Side-chain changes in a nanobody against a DUF1934 protein

The target was a DUF1934 domain-containing protein from Alicyclobacillus: MFWLSDNEHNRQAQTCGLSWERYTEGSGDAEVERIPAAVWRQRGRAHYVSYEEPVSDKTGDVRTTLKIEADALTWIRHGLVTWTHTFRAGEEHTSRMLVGGQAMEITTSTKRLEIDVTGHGGRVFMEYDMIMGGDPQRIRLTLRFEQGECHEAHE

The starting binder was this nanobody, numbered sequentially along its chain: EVQLAESGGGLVEPGGSLRLSCAASGRTDGVPLMGWGRQAPGKQRELVATISDEGRTNYVDSVKGRFTISRDNAKNTVYLQMNSLKPEDTAVYYCNAFTFSSNMRFGLSWGQGTQVTVSS

A model of the two together, with the target as the first chain:
């Protein structure tokens, strides 16, 4: 029998600020989104950043967890959307997204994935092709999160 | 962003019928799924029916065989035909739209709601 030896090194849940910068190849400008009230925790070598998805006037419709490992980002959604999808450089991944009792297949081909996490925050950059019932689109996303209290957005 | 406007609610006797309409406007690119939800007083909102842009439908068990969702893409409108109405169908009915973009953005829009009341 064995135990995980580093439970005392797990990061307790803490508030963090999170931002997404999203660029679709061929578009003029990147889109920026800020999530002021995310929760960051660490279990072993994996980092988990969770937040309520700002998808409507109503909070709690979709909860998102980003699982960040040394070589992978796993996107997890619960609620009105149920979806788990993994990005790893050089890998094609197919998943099923469940929305409103309907299932849709999502396929990505990850070209680049760069992950840097420190004690104070992290950065994930990824470049992938998305295939969802149409022509492939090349996407670049940059996630940043930083330890600390976040000021809530204006009402 | 998708703007949604419901109509067609009202008062009806048990066993009666109503047809709800939901007109969508604004940006509708990448709207793979539209539907209807409802919320009765003191209860959580529940999904009732969905329809994909390819015409695939789904219903909760409590309305199967009684409700029919349909979509007119030329008018950018979805409908909910409600037959054999029961008092437990009394609720505010909300149209919804789900969007999902290649850049992982998810959008969920709800209309303002239309009241359906089933009573004798």
């Amino acid at each position: 029998m064995f135990w995980l030896s580093d439970n005392e090194h797990n990061r307790q849940a803490q508030t963090c600020g999170l931002s997404w910068e999203r660029y679709t190849e061929g578009s003029g400008d990147a889109e920026v989104e800020r999530i002021p009230a995310a929760v960051w925790r660490q279990r072993g070598r994996a980092h988990y950043v969770s937040y309520e998805e700002p998808v409507s006037d109503k909070t709690g419709d979709v909860r998102t967890t980003l699982k960040i490992e040394a070589d992978a980002l796993t996107w997890i959604r619960h609620g009105l959307v149920t979806w788990t999808h993994t990005f790893r450089a050089g890998e094609e991944h197919t998943s099923r997204m469940l929305v409103g009792g309907q299932a849709m297949e999502i396929t990505t081909s990850t070209k680049r994935l760069e992950i840097d996490v420190t004690g104070h925050g992290g950065r994930v950059f990824m470049e992938y092709d998305m295939i969802m019932g149409g022509d492939p689109q090349r996407i670049r996303l940059t996630l940043r999160f930083e330890q600390g209290e976040c000021h809530e957005a204006h009402e | 962003e998708v703007q949604l406007a419901e109509s067609g609610g009202g008062l009806v006797e048990p066993g009666g019928s109503l047809r709800l309409s939901c007109a969508a406007s604004g940006r509708t690119d990448g709207v793979p799924l539209m539907g209807w939800g409802r919320q009765a007083p003191g209860k959580q909102r529940e999904l009732v029916a969905t329809i994909s842009d390819e015409g695939r439908t789904n219903y909760v068990d409590s309305v199967k065989g009684r409700f029919t969702i349909s979509r007119d893409n030329a008018k950018n409108t979805v409908y909910l035909q409600m037959n054999s109405l029961k008092p437990e169908d009394t609720a505010v009915y909300y149209c919804n739209a789900f969007t999902f973009s290649s850049n992982m953005r998810f959008g969920l829009s709800w209309g303002q709601g239309t009241q359906v009341t089933v009573s004798s």

All structures here come from modeling, so every effect on binding is a prediction and none is a measurement.

The first mutant combined F98Y and S102G in the binder's CDR3 loop. Phe98 had rested on target Val99. Ser102 had lain against target Met130, Gln137 and Ile139, hydrogen bonding to Gln137 and, through its backbone, to Tyr128. The pair was predicted to improve binding and was kept in the working design. Tyr98 still met Val99, while Gly102 retained only the backbone bond. Contacts were lost, so they did not explain the gain, although glycine may have let the loop bend with less strain.

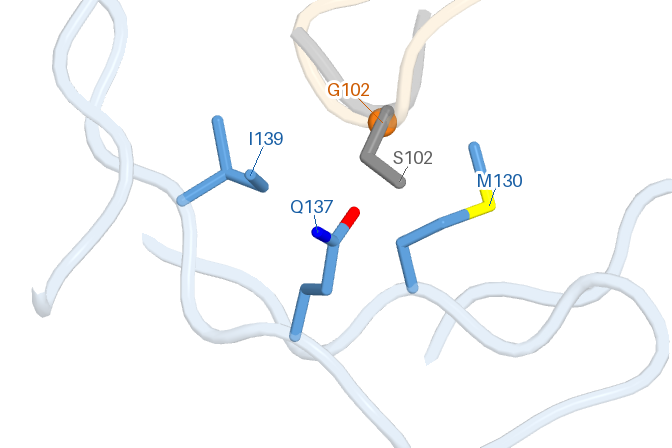
S102G beside target Met130, Gln137 and Ile139, with the old side chain in gray, the new in orange and the target in blue. Only one of the repeated predictions is pictured each time, with dashes for its possible hydrogen bonds; some don't hold up in repeat predictions, and the text doesn't count them.

G102I and N103G altered neighboring CDR3 positions. Gly102 had made a backbone hydrogen bond to target Tyr128, and Asn103 had made one to Arg22 while touching Arg22 and Ile139. This mutant scored below the working design. The binder shifted, Ile102 settled on target Ile106 and Met130, and both backbone bonds disappeared. Binder Met104 also left target Trp83, Tyr128 and Met130, suggesting that moving the glycine along by one position had reshaped the loop.

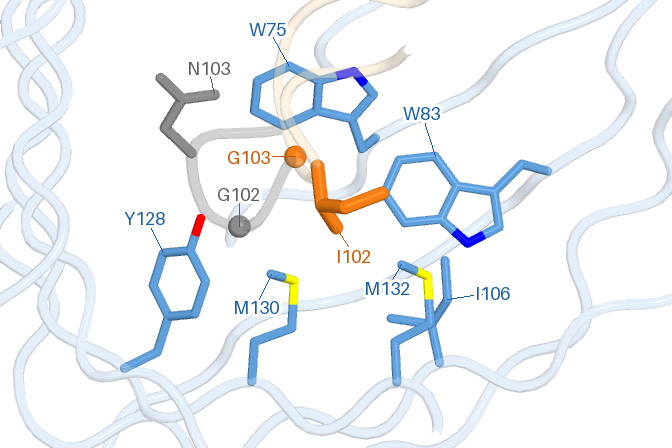
G102I and N103G near target Ile106, Tyr128 and Met130, with the old binder laid onto the new pose.

Next came L33F in CDR1 and R105K in CDR3. Leu33 had contacted target Val99 and Gln102, and Arg105 had formed a salt bridge with target Glu31. Predicted affinity was essentially unchanged, and the working design stood. Phe33 kept the old partners and added target Met104, whereas Lys105 lay against Arg22 without the salt bridge. A gain and a loss may have canceled, or both conservative changes may have mattered little.

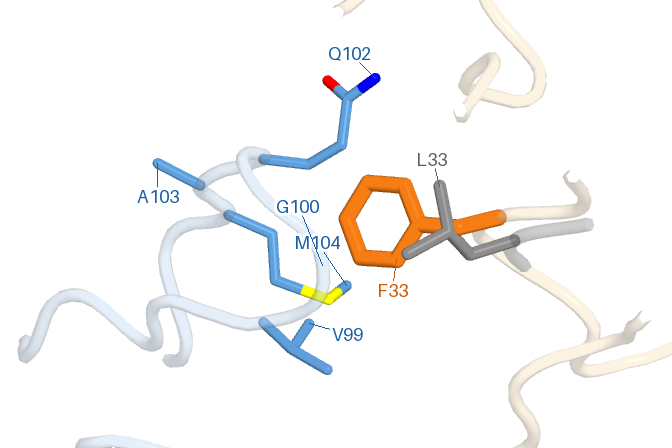
L33F with target Val99, Gln102 and Met104.

The same binder positions then received L33Y and R105T, again replacing the leucine on target Val99 and Gln102 and the arginine paired with Glu31. The combination was computed to be strongly unfavorable. In a shifted pose, Tyr33 rested only on target Met104, and Thr105 just grazed target Glu33 and Glu53. Threonine is short and uncharged, so losing a long, positive side chain near these glutamates was a plausible cause, though the tyrosine could have shared the blame.

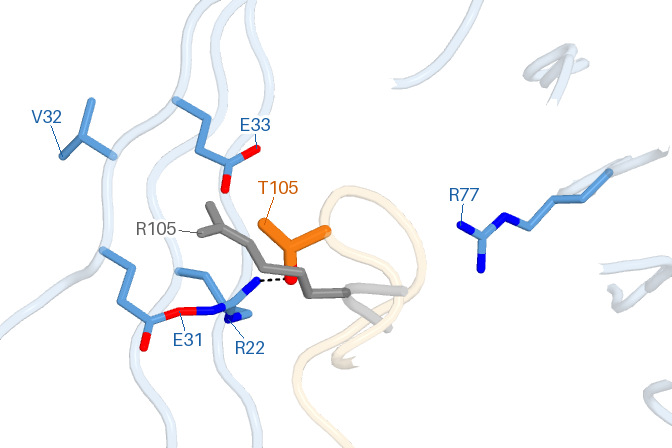
R105T near target Arg22, Glu31 and Glu33.

L33A was paired with the CDR3 change M104Q. Leu33 had covered target Val99 and Gln102. Binder Met104 had sat among target Trp75, Trp83, Phe87, Tyr128 and Met130, its backbone hydrogen bonded to Arg77. Predicted affinity was far lower. Ala33 scarcely reached Gln102, and Gln104 kept the backbone bond but lay against Trp20, Trp75 and Leu141. Glutamine is about as long as methionine, but its amide needs hydrogen bond partners and probably suited this largely aromatic pocket poorly. The packing lost with alanine may have added to the cost.

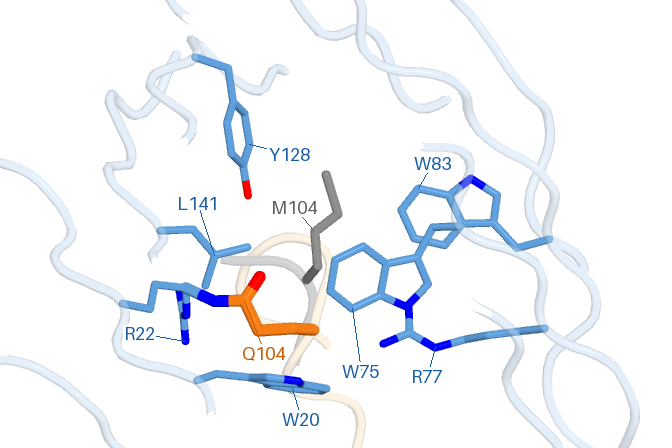
M104Q among target Trp20, Trp75, Arg77, Trp83 and Leu141.

Y98R and F100D exchanged two CDR3 aromatics for charged residues. Tyr98 had leaned on target Val99, and Phe100 on target Met97 and Met104. The mutant scored far below the working design. Modeling could not place it reliably on the target, so its contacts were unknown. Charged groups are costly to strip of water, and this nonpolar patch likely offered little in return.

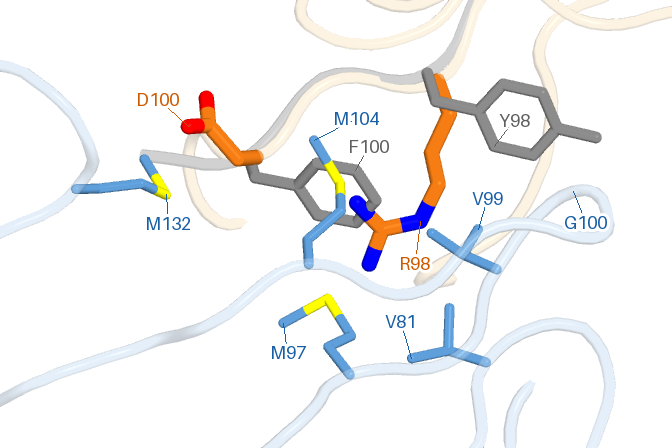
F100D and Y98R near target Met97, Val99 and Met104, with the mutant laid onto the earlier pose.

Another CDR3 mutant carried M104D and F106W. Binder Met104 had occupied the pocket around target Trp75, Trp83 and Phe87, and Phe106 had touched target Val55, Val62, Val81 and Val99. Together the changes were predicted to impair binding severely. Asp104 gained a salt bridge to Arg22 and a hydrogen bond to Tyr128 but lost Trp75 and Phe87. Trp106 left Val55 and Val62 for target Met97 and Met104. The new polar bonds apparently could not pay for burying a charge, although the bulkier tryptophan may also have hurt.

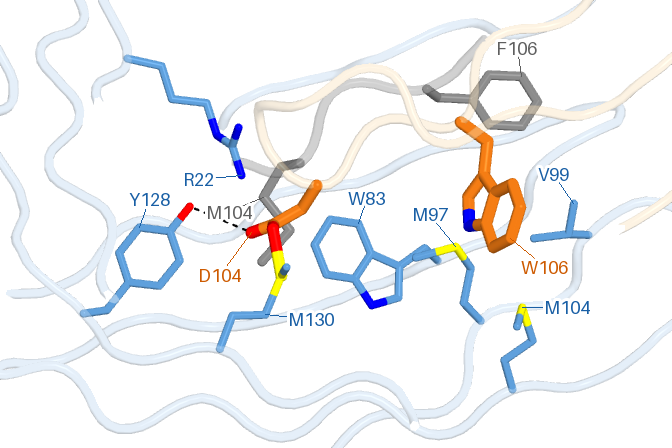
M104D and F106W with target Arg22, Trp83, Met97, Val99 and Tyr128.

Y98I and R105E replaced the binder's ring on target Val99 and reversed the charge that had paired with target Glu31. These changes were computed to be highly unfavorable. Ile98 still touched Val99. Glu105 formed a salt bridge with Arg22 but came close to the like charge of Glu53, and the backbone bonds from binder Gly102 and Asn103 were lost. Charge repulsion, the missing ring or both may have unsettled the loop.

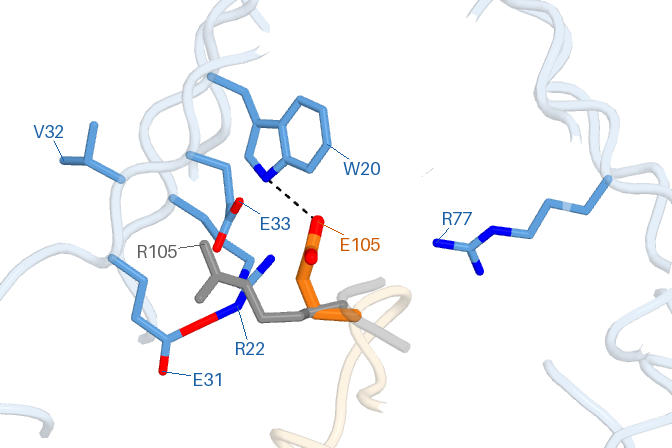
R105E beside target Trp20, Arg22, Glu31 and Glu33.

L33H and G102V changed the binder's leucine on target Val99 and Gln102 and its glycine bonded to Tyr128. Predicted affinity fell sharply. His33 lost both partners and only brushed target Met104. Val102 kept the backbone bond and packed against Met130, Gln137 and Ile139, much as the original serine had. The loss of nonpolar packing at 33 was one likely cost. Valine, like isoleucine, is also branched near the backbone and may have restricted the loop.

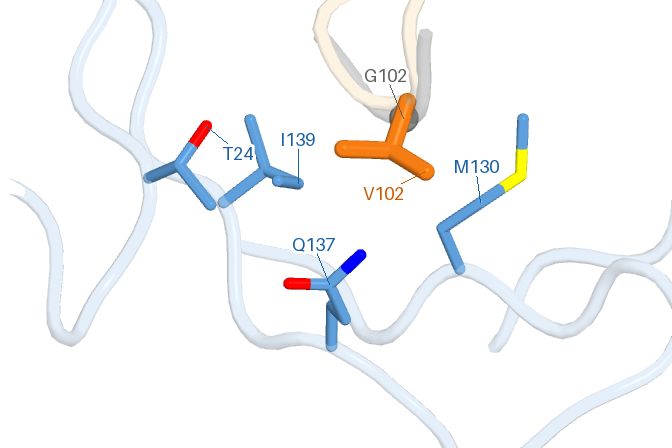
G102V against target Met130, Gln137 and Ile139.

Y98Q and M104N put amides in place of the binder's tyrosine on target Val99 and its methionine in the aromatic pocket. The result scored below the working design. The pose moved, Gln98 left Val99, and Asn104 made only glancing contacts, losing the backbone bond to Arg77. Every polar replacement at 104 had now fared poorly, consistent with a need for a nonpolar side chain, though each had come with a second change.

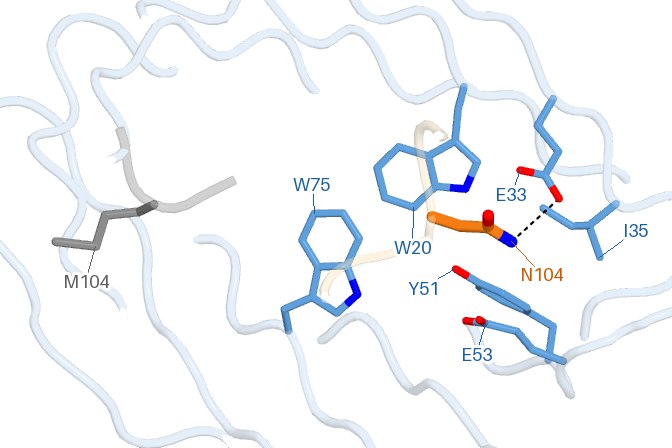
M104N near target Glu33, Glu53 and Trp75, with the old binder laid onto the new pose.

In CDR2, T50V was combined with N58H. Thr50 had hydrogen bonded to target Gln102 and the backbone of Gly100, and Asn58 had rested on Gly101. The pair was predicted to impair binding greatly. Val50 still touched Gly100 but made neither hydrogen bond, while His58 lay on Gly100 and Gly101. Valine has nearly the shape of threonine without the hydroxyl, so the lost bonds were the likeliest cause, although histidine was not tested alone.

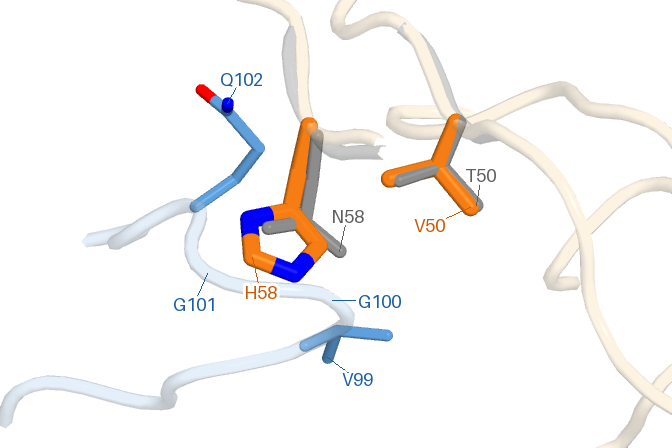
N58H and T50V beside target Gly100, Gly101 and Gln102, with the old binder laid onto the new pose.

P32F in CDR1 came with G107R in CDR3. In the working design, Pro32 had no consistent target contact, and Gly107 had merely skimmed target Val55. Predicted affinity was higher, and this mutant became the working design. Phe32 lay across target Met97, Val99 and Met104, whereas Arg107 only lightly met Pro54 and Val55. Covering the nonpolar patch with a ring seemed the more likely source of the gain, but the two changes were not separated.

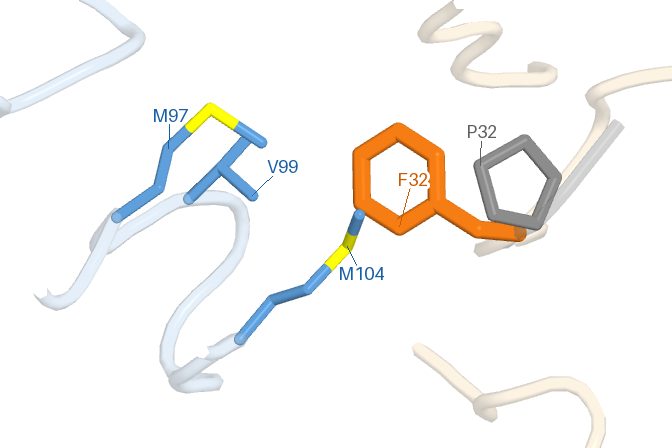
P32F with target Met97, Val99 and Met104.

S52K in CDR2 was tried with Y98L. Ser52 had hardly touched target Gln102, and Tyr98 had rested on Val99. The mutant was computed to be unfavorable. Lys52 packed against Gln102 and Leu98 kept Val99, but binder Phe32 lost target Met97. As with isoleucine, touching Val99 did not seem to be enough, hinting that position 98 preferred a ring. The lysine could also have been responsible.

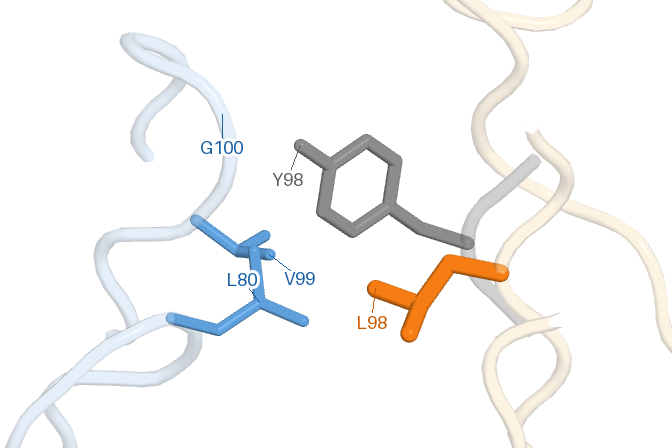
Y98L near target Leu80, Val99 and Gly100.

F32W and S52F enlarged two binder side chains. Phe32 had covered target Met97, Val99 and Met104, and Ser52 had sat at the edge of Gln102. This mutant scored far below the working design. Trp32 lost Met97, Phe52 pressed on target Gln102 and Met104, and binder Leu33 lost Gln102. The two rings may have crowded the same stretch of target, and neither larger residue tried at 52 had been part of a gain.

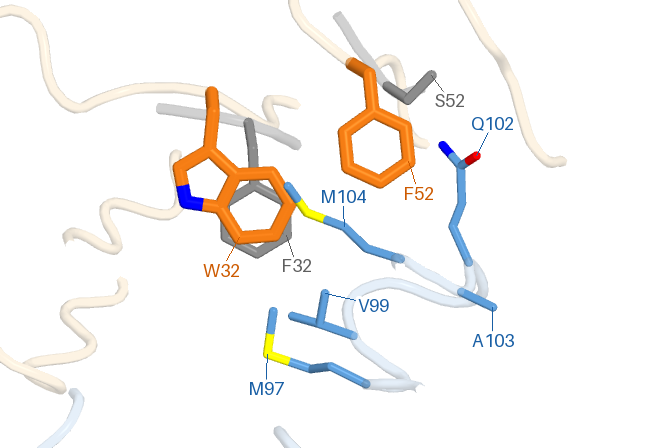
F32W and S52F around target Met97, Val99, Gln102 and Met104.

Y98W and N103D both lay in CDR3. Tyr98 had packed only on target Val99. Asn103 had lain against target Arg22, hydrogen bonding to it through the backbone and also bonding to Glu31. The changes were predicted to improve binding and were carried forward. Trp98 spread across Val55, Leu80, Val81 and Val99. Asp103 formed a salt bridge with Arg22 and a backbone bond to Trp20, despite being near the like charge of Glu31, and binder Arg107 gained a salt bridge to target Glu33. Broader nonpolar packing and better charge pairing could each have contributed.

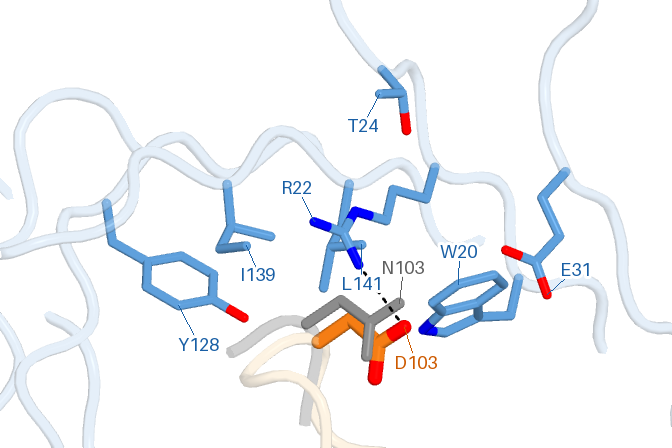
N103D with target Trp20, Arg22 and Glu31.

That mutant was the best design overall. It differed from the start by P32F, F98W, S102G, N103D and G107R, its interface was modeled with confidence, and its predicted affinity was much higher.

Its sequence was: EVQLAESGGGLVEPGGSLRLSCAASGRTDGVFLMGWGRQAPGKQRELVATISDEGRTNYVDSVKGRFTISRDNAKNTVYLQMNSLKPEDTAVYYCNAWTFSGDMRFRLSWGQGTQVTVSS

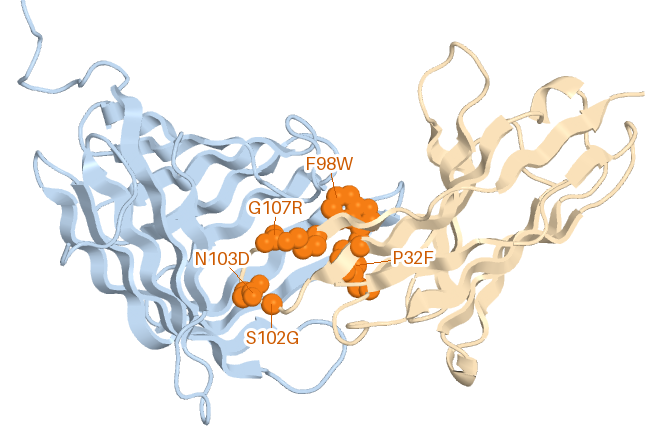
The final complex, with the target in pale blue, the binder in pale orange and the side chains that differ from the start as orange spheres.

The predictions favored a binder that covered the target's nonpolar surfaces and paired its charges, with CDR3 carrying most of the interface. Since changes came in pairs, each preference remained an inference. Binder Trp98 suited the patch from target Val55 to Val99, and Phe32 suited Met97, Val99 and Met104, helped by leucine or phenylalanine at 33. Binder Met104 occupied the pocket of target Trp75, Trp83 and Phe87, flanked by Phe100 and Phe106. Among polar positions, the models favored Asp103 opposite target Arg22, positive side chains at 105 and 107 near target Glu31 and Glu33, and the hydroxyl of Thr50 beside target Gly100 and Gln102. Glycine was preferred at binder position 102.

In the binder, the predictions argued against polar or charged replacements at 100 and 104, non-aromatic residues at 98, and small or polar residues at 33. They also disfavored branched side chains at 102, threonine or glutamate at 105, and extra bulk at 52 or beyond phenylalanine at 32 and 106.